User: The target is gamma-crystallin N: MNRVNSIRVESGAWVCFDHPDFRGQQFILEHGDYPDFFRWNSHSDHMGSCRPVGMHGEHFRLEIFEGCNFTGQCLEFLEDCPFLQSRGWAKNCINAIKVYGDGAWVLYEEPNYRGRMYVVERGDFRSFSDWEAHSARVQSLRRVVNFF

The starting binder is a nanobody: QVQLVESGGGVVQPGRSLRLSCAASGSISSIIIMGWYRQAPGKQRELVASISIGSGTTNYADSVKGRFTISRDNSKNTMYLQMNSLKPEDTAVYYCYAFTIIDLGGGVLELRTYWGQGTQVTVSS

What is the site like?

Reply: It includes the target's strand from S6 to V9, flanked by N5, E10 and S11, along with W14, C50, P52, H56 and F148. All structures and binding effects here are computed, not measured. Numbering runs sequentially along each chain, without an antibody scheme.

User: Call the best design so far the template. How does the first step, G to N at position 107, fare?

Reply: About equally, by prediction, so the template stays. The start has no reliable placement on the target. N107, in CDR3, is modelled against target R3, V4 and N5, with backbone hydrogen bonds to N5 and S6, yet brings no clear gain.

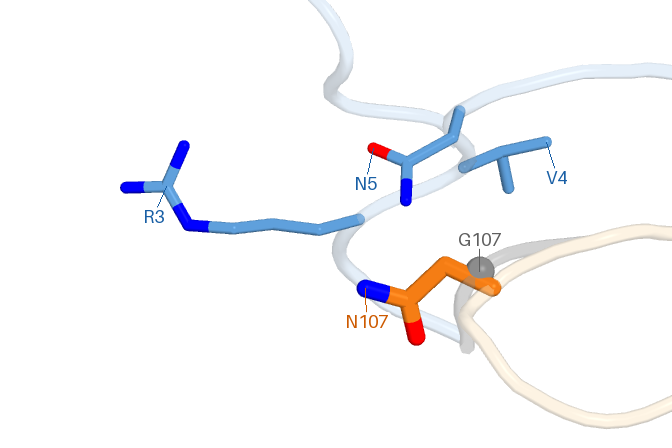
G to N at position 107 near target R3, V4 and N5, with the old side chain gray, the new orange and target residues blue. Here and below, any dashes link polar atoms that lie close in one sampled model; some don't hold up in repeat predictions, and the text doesn't count them.

User: My colleague thinks V to N at position 108 weakens binding. Does it?

Reply: No, predicted binding improves, and this becomes the template. N108 hydrogen-bonds to target S6, which valine's nonpolar side chain cannot do. That may help settle CDR3.

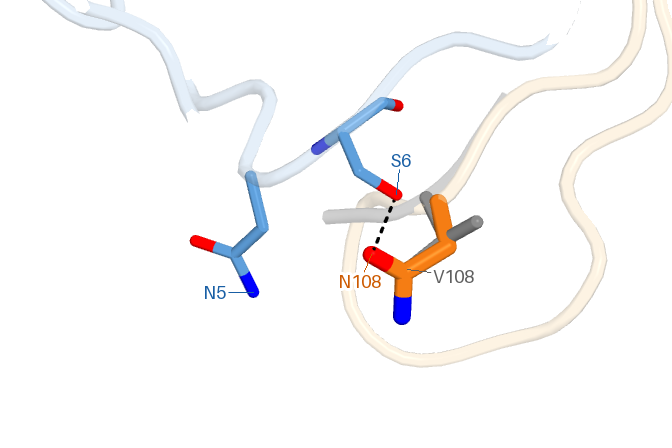
V to N at position 108, with target N5 and S6.

User: If the template acquires F to Y at position 99 and E to R at position 110, which way does binding move?

Reply: Upward, in the prediction, and both are kept. Either ring at 99 rests on target W14 and P52. Binder E110 sat near the similarly negative target E10; R110 forms a salt bridge with it, though it also lies against positive R8. Binder L109 gains contact with target I7. The charge reversal plausibly helps, but neither edit is isolated.

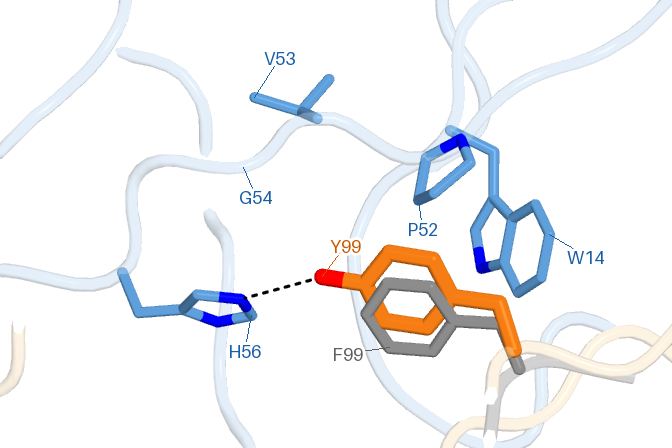
F to Y at position 99, with target W14, P52 and H56.

User: Is N to D at position 108 with L to Y at position 111 better or worse?

Reply: Far worse, as computed, with no dependable binding arrangement. N108 bonded to target S6, while L111 nestled against target I7, V9 and W14 and paired its backbone with R8 and E10. Either the new charge or the bulky ring could be responsible.

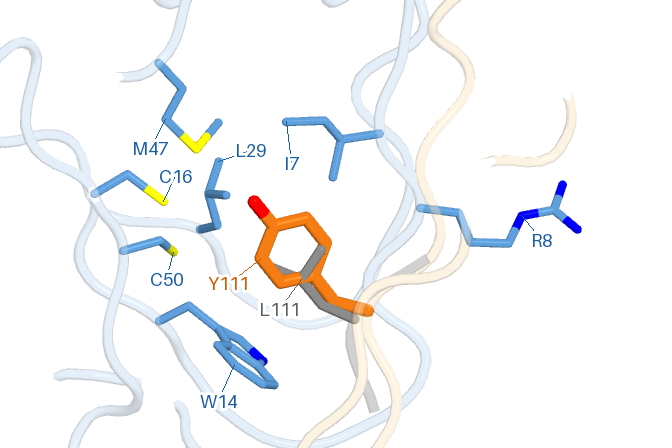
L to Y at position 111, with target I7, W14 and L29.

User: Does L to Q at position 111 with T to M at position 113 enhance binding?

Reply: No, predicted binding falls sharply, and the binder's placement becomes uncertain. Polar glutamine may suit leucine's hydrophobic patch poorly, but T113, whose backbone bonded to target S11, changes too.

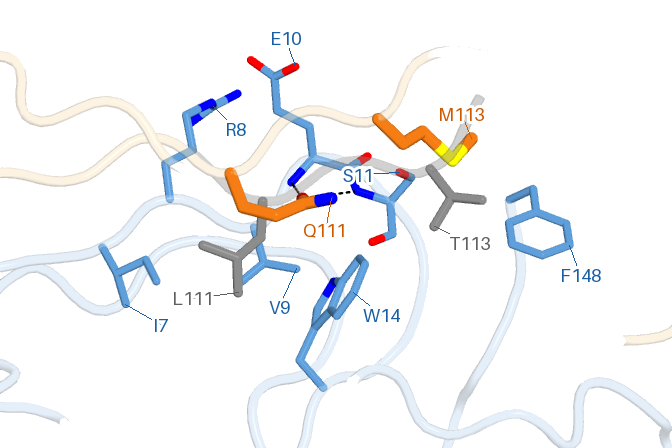
L to Q at position 111 and T to M at position 113, with target I7, V9, S11 and W14.

User: How does N to I at position 108 fare?

Reply: Far worse, by prediction. Isoleucine only grazes target S6, without the hydrogen bond, and binder R110 stops leaning on target R8. This suggests that 108 needs a polar side chain.

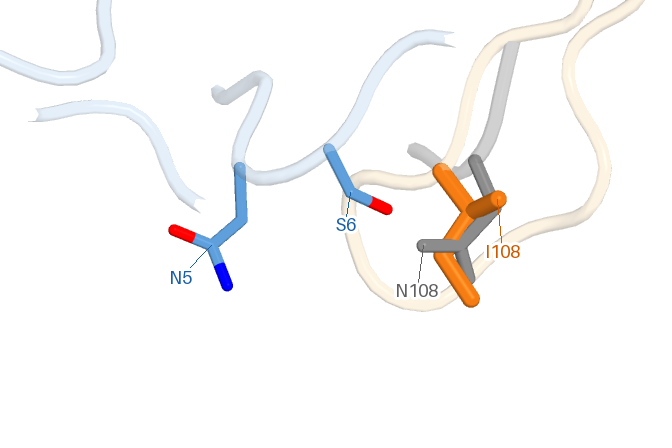
N to I at position 108, with target N5 and S6.

User: My colleague wonders about L to W at position 111. What is your view?

Reply: Expected binding is much poorer, and no credible complex emerges. Tryptophan is hydrophobic but probably too bulky for leucine's place against target I7, V9 and W14.

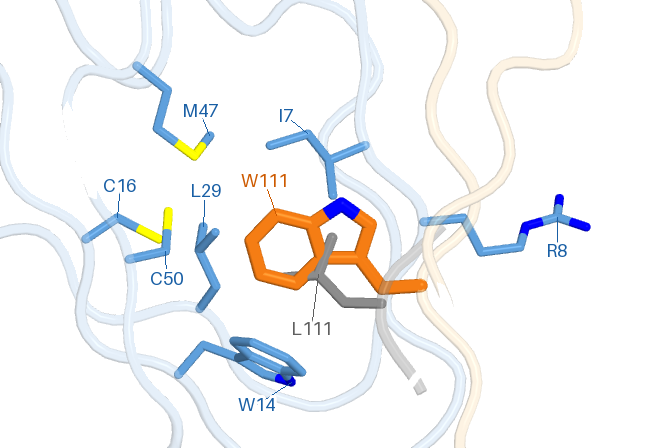
L to W at position 111, with target I7, W14 and L29.

User: Where would I to Q at position 32 with N to S at position 108 take binding?

Reply: Downward, as modelled. In CDR1, Q32 loses isoleucine's faint contact with target W14 and C50. S108 still bonds to target S6, but binder L109 and R110 lose their packing against target I7 and R8, respectively. The edits' effects cannot be separated.

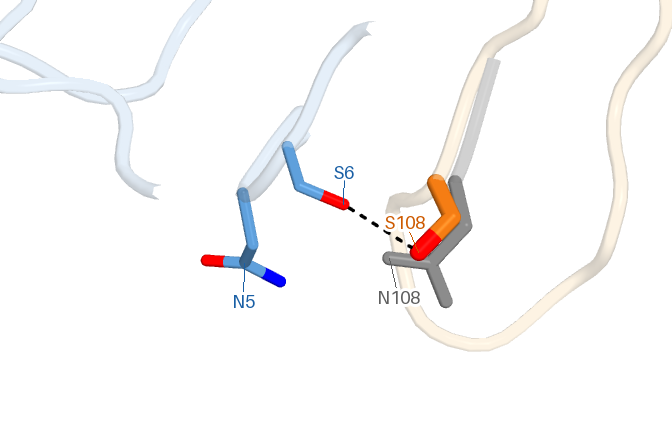
N to S at position 108, with target N5 and S6.

User: Is R to G at position 110 with R to Q at position 112 better or worse?

Reply: Far worse in the prediction, with no reliable placement. Both arginines formed salt bridges with target E10, which neutral replacements cannot. Glycine may also loosen the backbone.

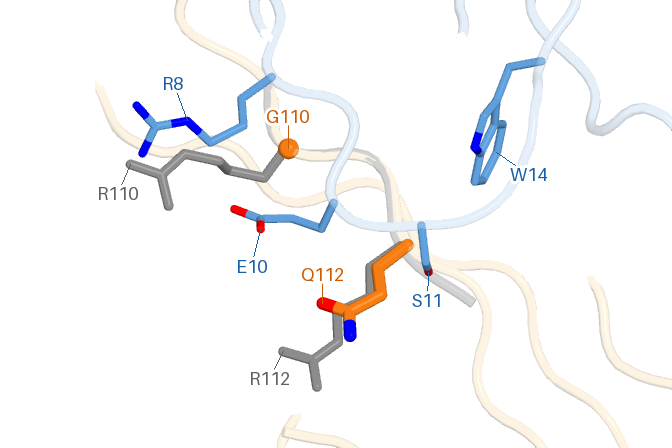
R to G at position 110 and R to Q at position 112, with target R8 and E10.

User: Does G to N at position 106 with R to K at position 112 enhance binding?

Reply: No, computed binding is about level, so neither is kept. G106 brushed target N5, and N106 makes a backbone hydrogen bond to it. K112 preserves the salt bridge with target E10, suggesting that either positive side chain serves.

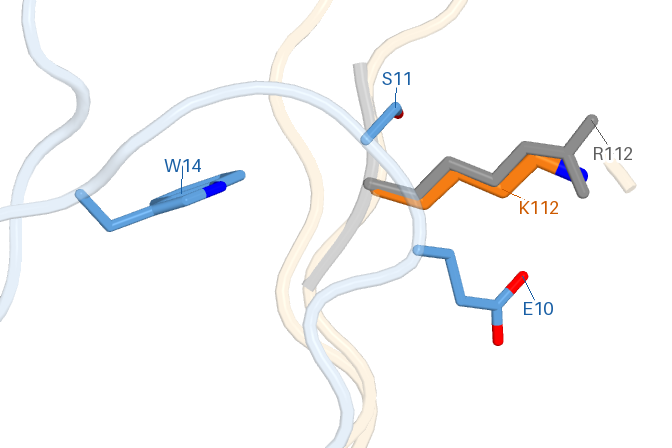
R to K at position 112, with target E10, S11 and W14.

User: How does I to L at position 33 fare?

Reply: About equally, as predicted, and the template stays. These similarly sized hydrophobic side chains both rest against target P52.

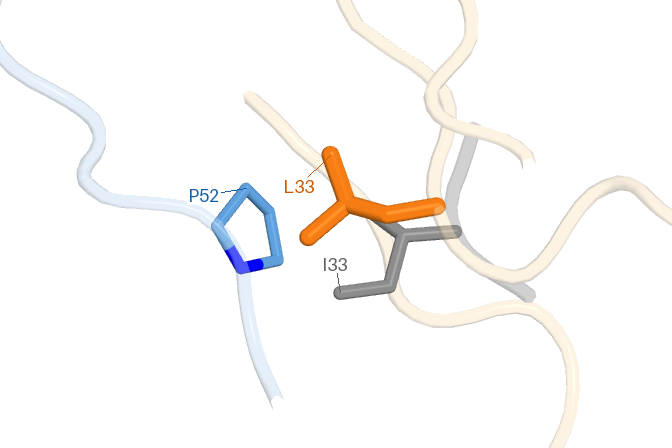
I to L at position 33, with target P52.

User: What should my colleague expect from I to S at position 101 with G to N at position 106?

Reply: Weaker predicted binding. I101 lay against target M1, W14 and C50, whereas small, polar serine holds no lasting contact. N106 again bonds to target N5. Lost hydrophobic packing is the likelier cause, since N106 appeared in a neutral step, though never alone.

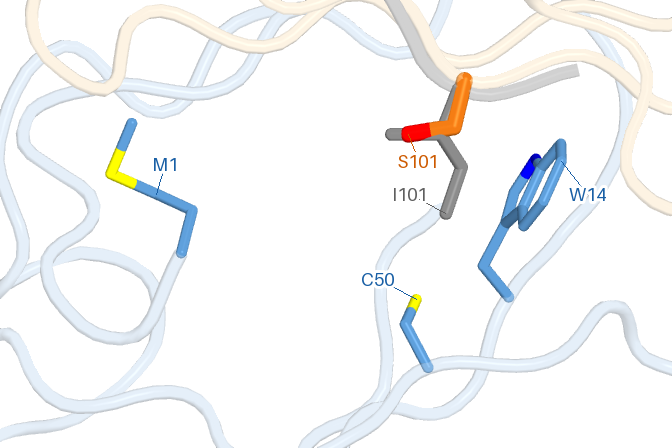
I to S at position 101, with target M1, W14 and C50.

User: Which way would T to A at position 113 move binding?

Reply: Upward, by prediction, making this the template. Both residues bond to target S11 through the backbone, so threonine's hydroxyl seems dispensable. The contacts do not explain the gain.

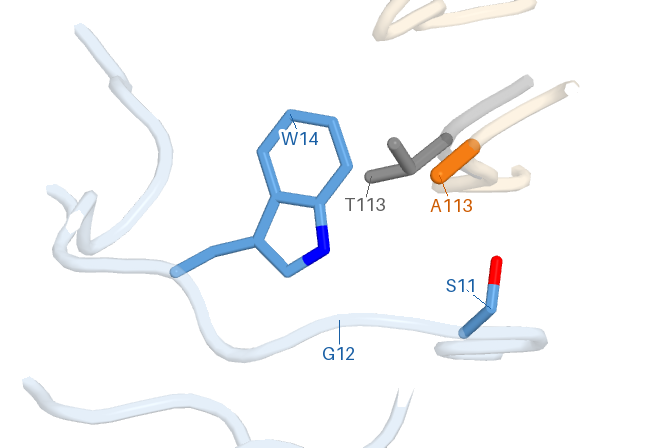
T to A at position 113, with target S11, G12 and W14.

User: Is Y to L at position 99 better or worse?

Reply: Far worse, as computed, leaving no trustworthy complex. In this template, Y99 lies against target W14 and P52 and hydrogen-bonds to H56. Leucine lacks both the flat ring and the hydroxyl, and either loss may matter.

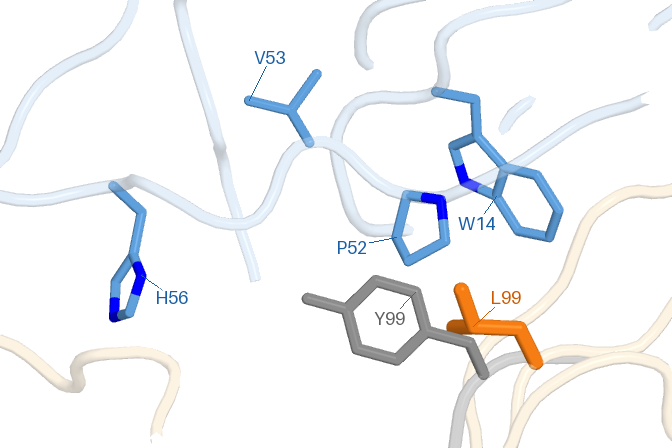
Y to L at position 99, with target W14, P52 and H56.

User: Does I to Y at position 33 with L to M at position 111 enhance binding?

Reply: No, predicted binding is comparable, and neither is kept. Y33 adds target R51 to its P52 contact. Flexible M111 retains leucine's contacts and reaches target L29 and C50, while binder L109 loses target M47. Touching more residues need not help.

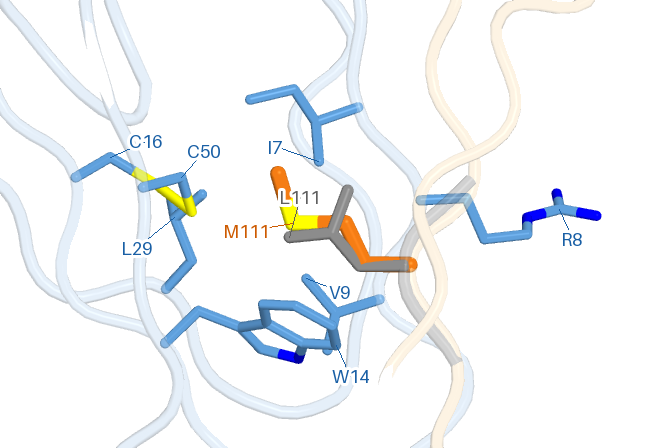
L to M at position 111, with target I7, V9, W14, L29 and C50.

User: How does Y to M at position 97 with I to L at position 102 fare?

Reply: Better, in the prediction, and both join the template. Neither CDR3 position touches the target consistently before or after, so the contacts leave this unexplained.

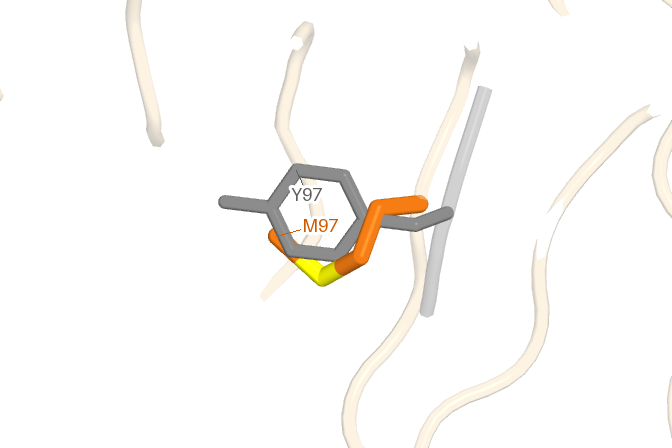
Y to M at position 97, with no target residue close enough to draw.

User: Which design is best overall?

Reply: The one carrying M97, Y99, L102, N108, R110 and A113: QVQLVESGGGVVQPGRSLRLSCAASGSISSIIIMGWYRQAPGKQRELVASISIGSGTTNYADSVKGRFTISRDNSKNTMYLQMNSLKPEDTAVYYCMAYTILDLGGGNLRLRAYWGQGTQVTVSS

It is predicted to bind far better than the start, with a confidently modelled interface.

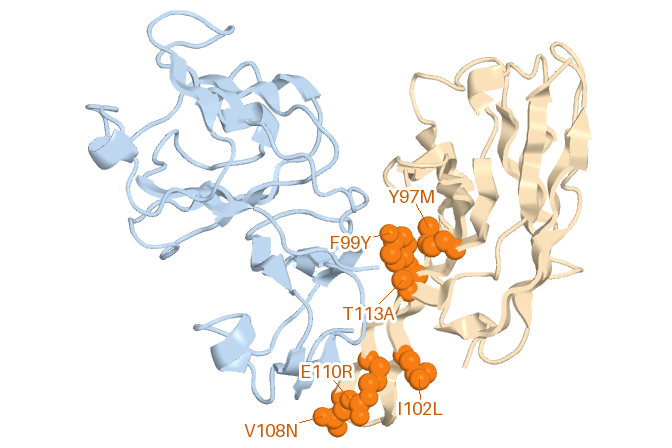
The final complex, with the target pale blue, the binder pale orange and side chains that differ from the start as orange spheres.

User: What does this target want from a binder?

Reply: The predictions favor a CDR3 that pairs like a strand with the target's backbone from N5 to E10, through binder G107, L109 and L111. Along it, they favor asparagine at 108 for target N5 and S6, hydrophobic L109 against target V4, I7 and M47, and leucine or perhaps methionine at 111. Positive side chains at 110 and 112 complement target E10, and alanine is preferred to threonine at 113.

They also favor an aromatic at 99 and a hydrophobic residue at 101 around target W14. Binder I33 meets target P52, while framework Y37 meets target H56, and framework R45 and W115 meet target F148.

They disfavor large rings at 111, isoleucine or valine at 108, and leucine at 99. Less certainly, paired edits argue against polar residues at 101 or 111 and against removing both positive charges.